The target was an Arc family DNA-binding protein from Klebsiella.

Target sequence: MKGASLIAPFGLRMPEELKDKIAQRAKDNGRSINAEIVQTLEDSLKDKNLNNSIASLSMALDTFKKVESAMTEALEAKDKHIKSITDLAHVQADYIAALKEILKTKFNFDADVFESFEDFSKKVGK

Starting minibinder: MSKKEKRKEKQKKFMEEHKDDFLEILELEKEQQKKEDKIRKKLDNGDDVDDDEIEEFIKVNKKLTKKLKKFVKALEKVFEN

Predicted complex (target, then binder):
């Protein structure tokens, strides 16, 4: 009804078999051949744009999942790191305690006696 | 001088030479415990532990490992034949 007579014609050559198929489909749809061709092209372009949008959304969802997984792994790594350095500190403390005992029993050196002697000297010297 | 007397003299000389190194290790252990306590208190409160606090704790641990290795290496020489 509207638009067709205001638009400059576009020359298009078609195989007769394709023209006949489009003419029959236009008849079935209650449209002119020109309207059927225009609608078919618009639908095809719309489907391509929709497919591109769906692909973009799927990529974004995959990206969101990857970022979420990376954040979770980073938090778990931080907690694991704190545990590892704490466990190391406890092993070092046990090692130092063993060394202190060796120095006390085999080397006649009691690091705690030096601290106790200092405290003792303060009490006596009052 | 008997074997027993020579060993005791080596042990005495070792402690005279290295006692300050061991006392420094003990001070570093006290510092390590303080840093652990701060981190544990934050974890117990549900607070986030700052990356700088973790790195400072790691630095103390590494310094202790280095000084312990040096001290024990010197200690092993006392027991060599």
């Amino acid at each position: 009804m509207k638009g067709a007579s205001l638009i400059a014609p576009f020359g298009l050559r078609m195989p007769e078999e394709l023209k006949d198929k489009i003419a029959q489909r236009a008849k079935d749809n209650g449209r002119s051949i020109n309207a059927e061709i225009v609608q078919t092209l618009e639908d095809s372009l719309k489907d391509k744009n929709l497919n591109n949008s769906i692909a973009s959304l799927s990529m974004a969802l995959d990206t969101f999942k990857k970022v979420e997984s990376a954040m979770t792994e980073a938090l778990e790594a931080k907690d694991k790191h704190i545990k590892s350095i704490t466990d190391l500190a406890h092993v070092q403390a046990d090692y130092i305690a063993a060394l202190k005992e060796i120095l006390k029993t085999k080397f006649n050196f009691d690091a705690d006696v030096f601290e106790s002697f200092e405290d003792f000297s303060k009490k006596v010297g009052k | 001088m008997s074997k027993k007397e020579k060993r005791k003299e080596k042990q005495k000389k070792f402690m005279e030479e290295h006692k300050d190194d061991f006392l420094e290790i003990l001070e570093l252990e006290k510092e390590q415990q303080k840093k652990e306590d701060k981190i544990r208190k934050k974890l117990d409160n549900g607070d986030d532990v700052d990356d700088d606090e973790i790195e400072e704790f790691i630095k103390v641990n590494k310094k202790l490992t280095k000084k312990l290795k040096k001290f024990v290496k010197a200690l092993e020489k006392v027991f060599e034949n």

All structures and binding effects here were computed, not measured.

## Variant 1: Q11->E/E36->A

We begin in the binder's first helix, where Q11->E/E36->A made predicted binding far weaker. Position 11 still lay against target F107, but alanine lost both E36's hydrogen bond to target H90 and its contact with target T86. That loss was a plausible cause, although the new charge at 11 may also have mattered. The starting design remained the running best.

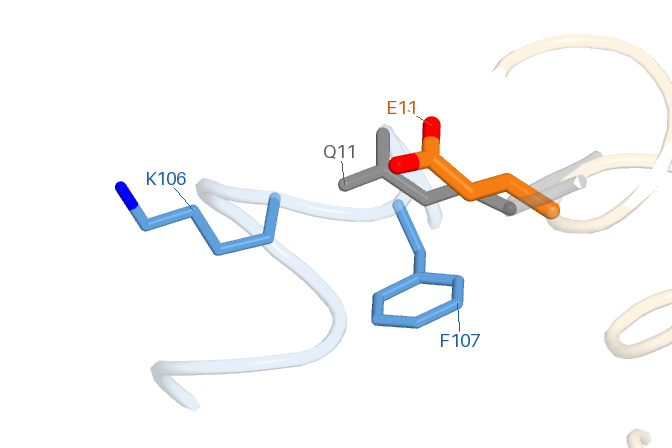
Q11->E beside target K106 and F107, with the old side chain gray, the new one orange and target residues blue. Only one of the repeated predictions is pictured each time, with dashes for its possible hydrogen bonds; the text goes by what most predictions agree on, which may be fewer bonds.

## Variant 2: V49->W/L68->A

V49->W/L68->A was predicted to destabilize the complex greatly and was dropped. In the binder's loop, V49 had touched target I82 and made a backbone hydrogen bond to target K78. In its second helix, L68 had rested on target Y95 and I96. The variant could not be placed reliably, so crowding by tryptophan and a cavity left by alanine were only possibilities.

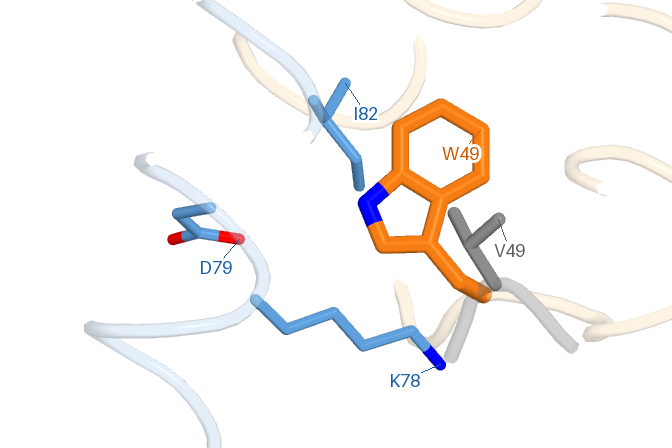
V49->W near target K78, D79 and I82.

## Variant 3: Q32->M/V49->A

With Q32->M/V49->A, predicted affinity decreased. Q32, in the binder's first helix, had touched target A89 and hydrogen-bonded to target Q92, whereas methionine only grazed them. Alanine kept the loop's backbone bond but no longer reached target I82. Binder D48 also lost its salt bridge to target K78, and binder N61 its backbone bond to target Q92. Neither change was kept.

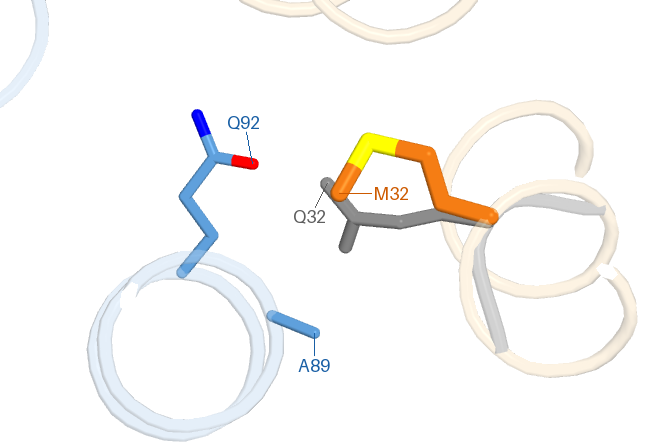
Q32->M near target A89 and Q92, with the old binder laid onto the new pose.

## Variant 4: L68->R/F79->W

L68->R/F79->W, both in the second helix, left predicted binding about the same. Arginine lay along target Y95 and L99 and hydrogen-bonded to target Q92, its long stem perhaps standing in for leucine. Tryptophan reached target I102 and K106 as well as F107. Losses elsewhere, including binder Q32's hydrogen bond, may have offset these gains, and the running best stood.

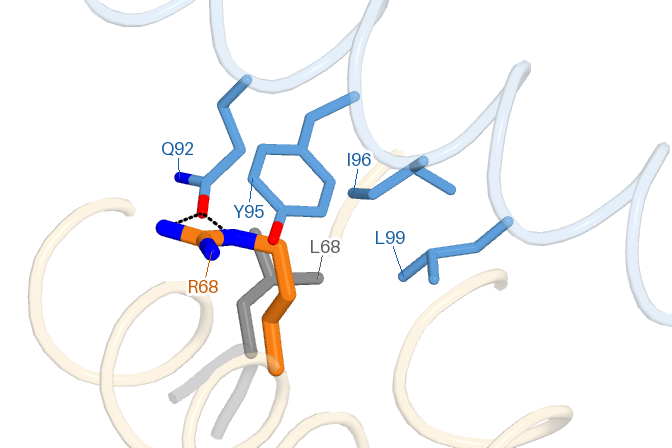
L68->R among target Q92, Y95, I96 and L99.

## Variant 5: F22->Y/L75->E

Predicted affinity decreased sharply with F22->Y/L75->E, and the pair was discarded. From separate binder helices, F22 had contacted target L99, K100 and L103, and L75 had contacted target F107. No dependable arrangement emerged for the variant, but burying a hydroxyl or a charge against this largely nonpolar surface could have been costly.

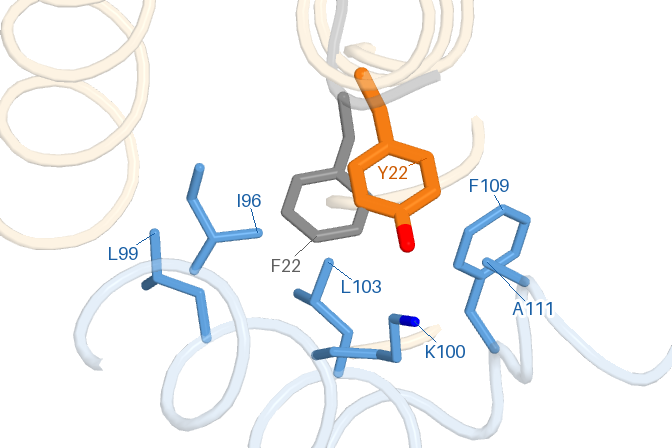
F22->Y near target L99, K100 and L103, with the variant laid onto the earlier design's pose.

## Variant 6: K30->E/Q32->I

K30->E/Q32->I, in the first helix, gave weaker predicted binding and was set aside. Reversing the charge at 30 removed a salt bridge to target E115 and may have introduced repulsion. Isoleucine hardly reached target A89 and Q92, and binder N61 again lost its backbone bond to target Q92.

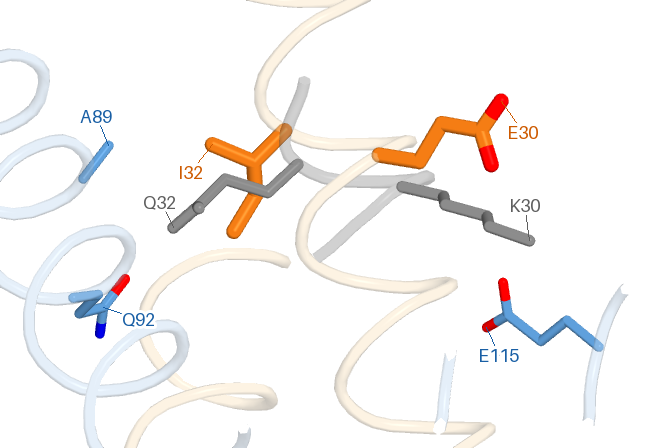
Q32->I and K30->E with target A89, Q92 and E115.

## Variant 7: Q11->N/F79->L

Q11->N/F79->L, near the binder's two ends, was predicted to stabilize the complex. Both positions still touched target F107, and the shorter amide at 11 added a hydrogen bond to the backbone of target K106. That bond may explain the gain, though leucine's share could not be separated. This became the running best.

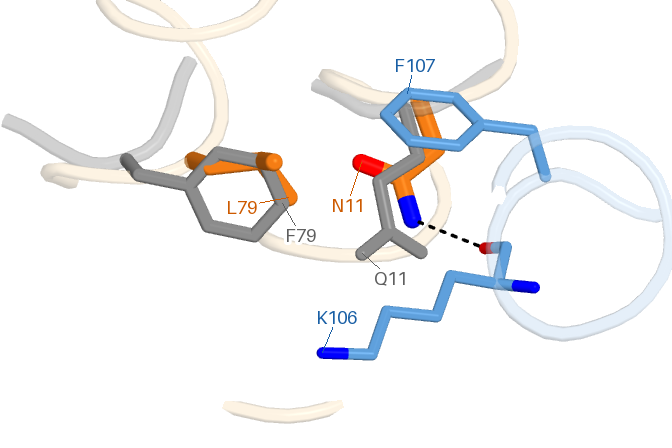
Q11->N and F79->L beside target K106 and F107.

## Variant 8: K19->Q/I58->E

With K19->Q/I58->E, predicted affinity increased. Glutamine in the first helix kept lysine's contact with target F109. In the second helix, glutamate preserved the contact with target I85 and added a hydrogen bond to target H81, which isoleucine's hydrocarbon side chain could not offer. Both changes were carried forward.

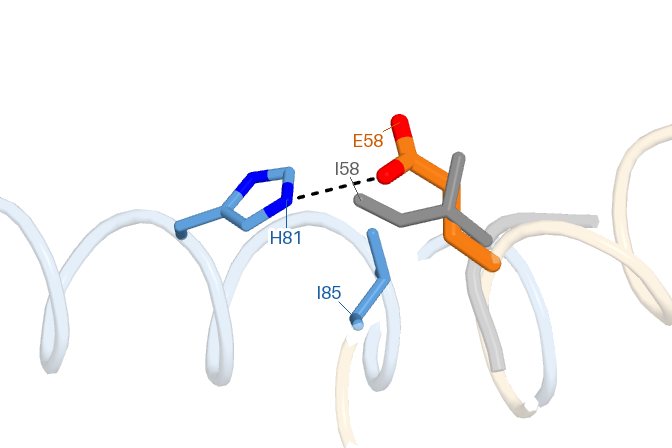
I58->E beside target H81 and I85.

## Variant 9: V60->I/V72->T

The second-helix pair V60->I/V72->T made little difference to predicted affinity. Position 60 had no lasting target contact before or after. Threonine traded valine's packing against target Y95 and L99 for a hydrogen bond to that tyrosine, while binder F71 picked up target L99. The exchange appeared roughly even and was not adopted.

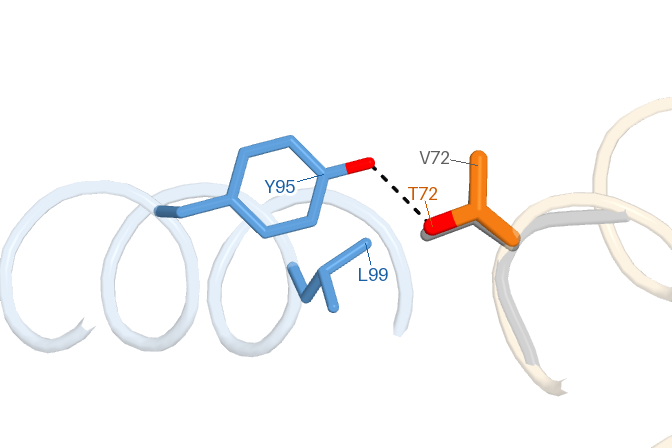
V72->T next to target Y95 and L99.

## Variant 10: D20->G/L23->M

Predicted binding was stronger with D20->G/L23->M, in the first helix. Leucine had touched target F109 and F114; flexible methionine kept these and reached target A111, F117 and F120. Glycine merely brushed the target, where aspartate had made no steady contact.

Nearby, binder Q19 gained target F120, binder E24 met target F117, and binder E27 hydrogen-bonded to that residue's backbone. Fuller engagement of this aromatic patch probably helped, whether through methionine's reach, room made by glycine, or both. The variant became the running best.

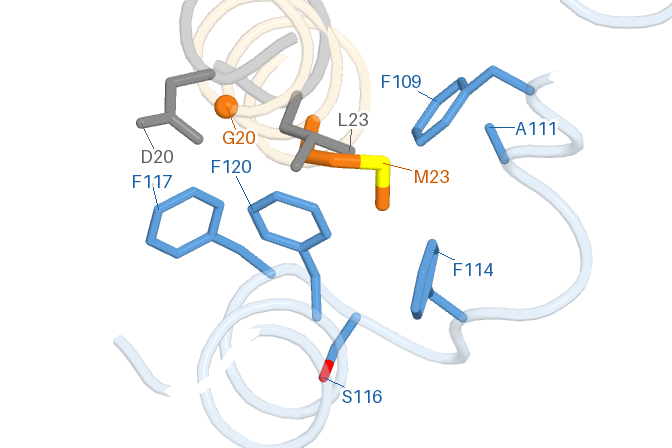
L23->M and D20->G with target F109, A111, F114, F117 and F120.

## Variant 11: M23->I/R40->I

M23->I/R40->I, also in the first helix, was predicted to destabilize the complex and was not retained. Isoleucine at 23 touched the same target residues as methionine, and position 40 lost only a glancing contact with target T86. The contacts explained little, though a branched side chain may have fitted the aromatic patch less comfortably.

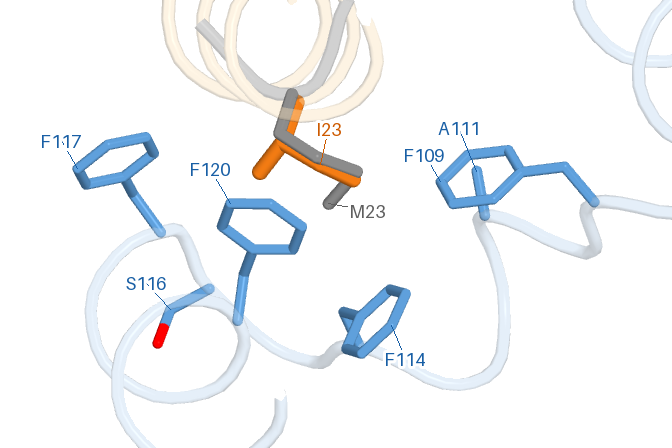
M23->I among target F109, F114, F117 and F120.

## Variant 12: F14->M/E58->I

For F14->M/E58->I, predicted affinity decreased. Restoring isoleucine removed the hydrogen bond to target H81. In the first helix, methionine lost the contact that F14's ring had made with target F107, and binder N11 let go of target K106 and F107. Either site could have been responsible, and the running best was unchanged.

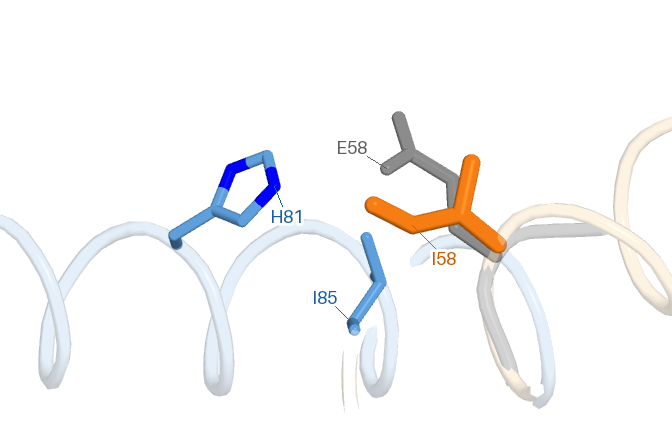
E58->I beside target H81 and I85.

## Variant 13: E58->D/F71->L

Predicted binding held about steady with E58->D/F71->L, both in the second helix. The shorter aspartate touched target I85 without bonding to target H81, and leucine lost F71's contact with target L103. This suggested that any advantage over isoleucine at 58 owed more to charge or polarity than to that particular bond. The pair was not carried forward.

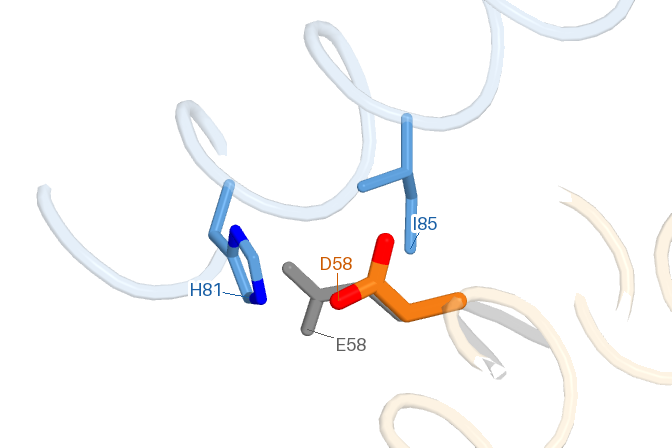
E58->D with target H81 and I85.

## Variant 14: Q19->M/L64->F

Q19->M/L64->F led to weaker predicted binding and was dropped. Methionine kept glutamine's contacts with target F109 and F120. Phenylalanine, in the second helix, still touched target Q92 and added target I96. However, binder I25 lost target I96, and binder Q32 lost target A89 and Q92, so the larger ring may have displaced its neighbors.

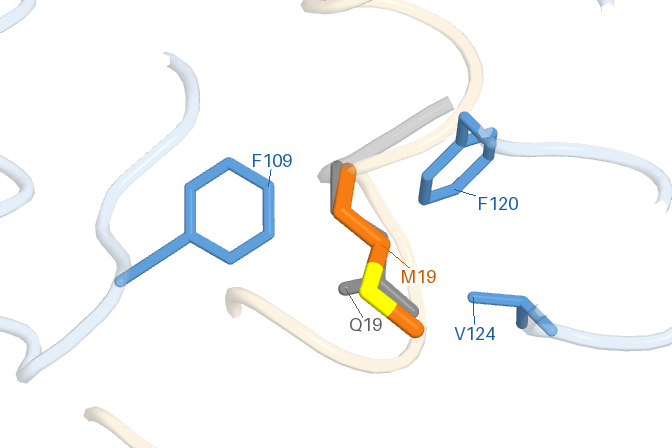
Q19->M near target F109, F120 and V124.

## Variant 15: R7->Q/M23->F

The first-helix pair R7->Q/M23->F decreased predicted affinity, leaving the running best in place. Neither residue at 7 steadily touched the target, and phenylalanine at 23 kept all of methionine's partners. The contacts gave no explanation, but a rigid ring may have adapted less well than a flexible chain.

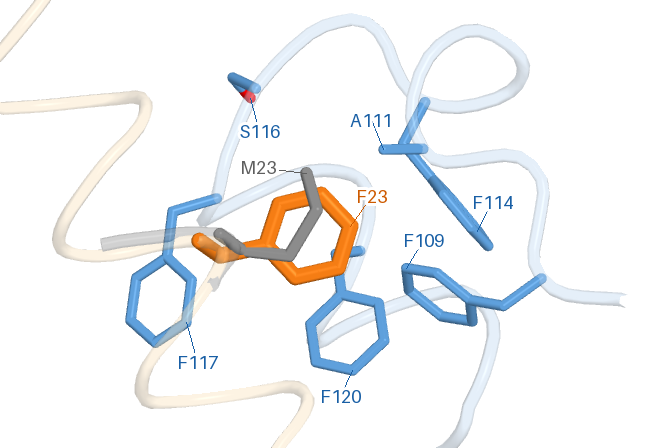
M23->F among target F109, F114, F117 and F120.

## Variant 16: Q32->G/L75->M

With Q32->G/L75->M, predicted affinity was essentially unchanged. Glycine gave up target A89 and Q92, while methionine kept target F107 and added target L99. Binder N61 and L64 also gained packing, although binder V78 lost target F107. The hydrogen bond from position 32 thus seemed dispensable, at least alongside these gains. Neither change was kept.

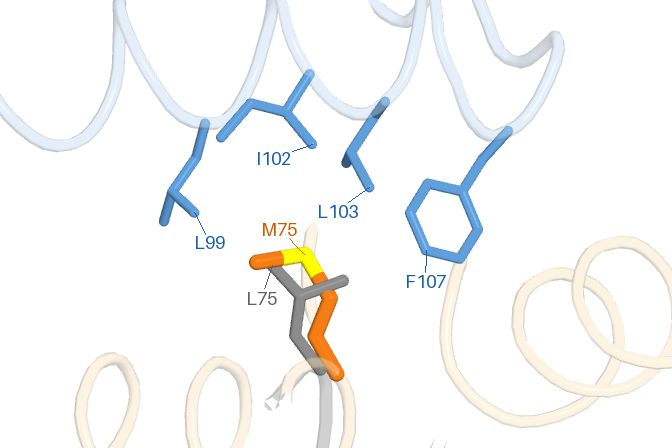
L75->M near target L99, I102, L103 and F107.

## What the predictions favored

The overall best was variant 10, carrying Q11->N/K19->Q/D20->G/L23->M/I58->E/F79->L. Its predicted binding was far stronger than the starting design's, and its interface was modelled with confidence.

Final sequence: MSKKEKRKEKNKKFMEEHQGDFMEILELEKEQQKKEDKIRKKLDNGDDVDDDEIEEFEKVNKKLTKKLKKFVKALEKVLEN

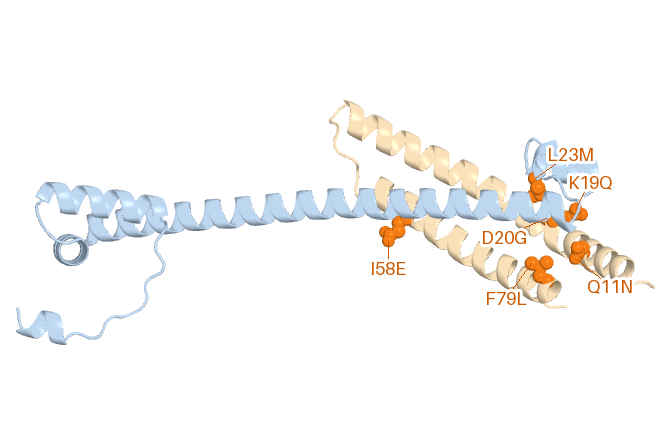
The whole final complex, with the target pale blue, the binder pale orange and side chains that differ from the start as orange spheres.

So what did this target want? The predictions favored nonpolar cover for its hydrophobic surface. Binder F14, M15, L75, V78 and L79 surrounded target F107, while binder F22, L68 and V72 covered the stretch from target Y95 to L103. At the target's aromatic patch around F114, F117 and F120, they favored flexible methionine at binder position 23, accompanied by glycine at 20.

Around that core, they favored asparagine at binder position 11, glutamine at 19 and an acidic residue at 58. The best design also kept binder K30 near target E115, binder E36 at target H90, binder D48 and D51 at target K78, and binder N61 and T65 at target Q92.

Because changes came in pairs, the warnings for single binder positions remained inferences. The predictions leaned against glutamate at 11, 30 or 75, alanine at 36 or 68, replacing F14, F22 or V49, a ring at 64, isoleucine or phenylalanine at 23, and methionine or isoleucine at 32.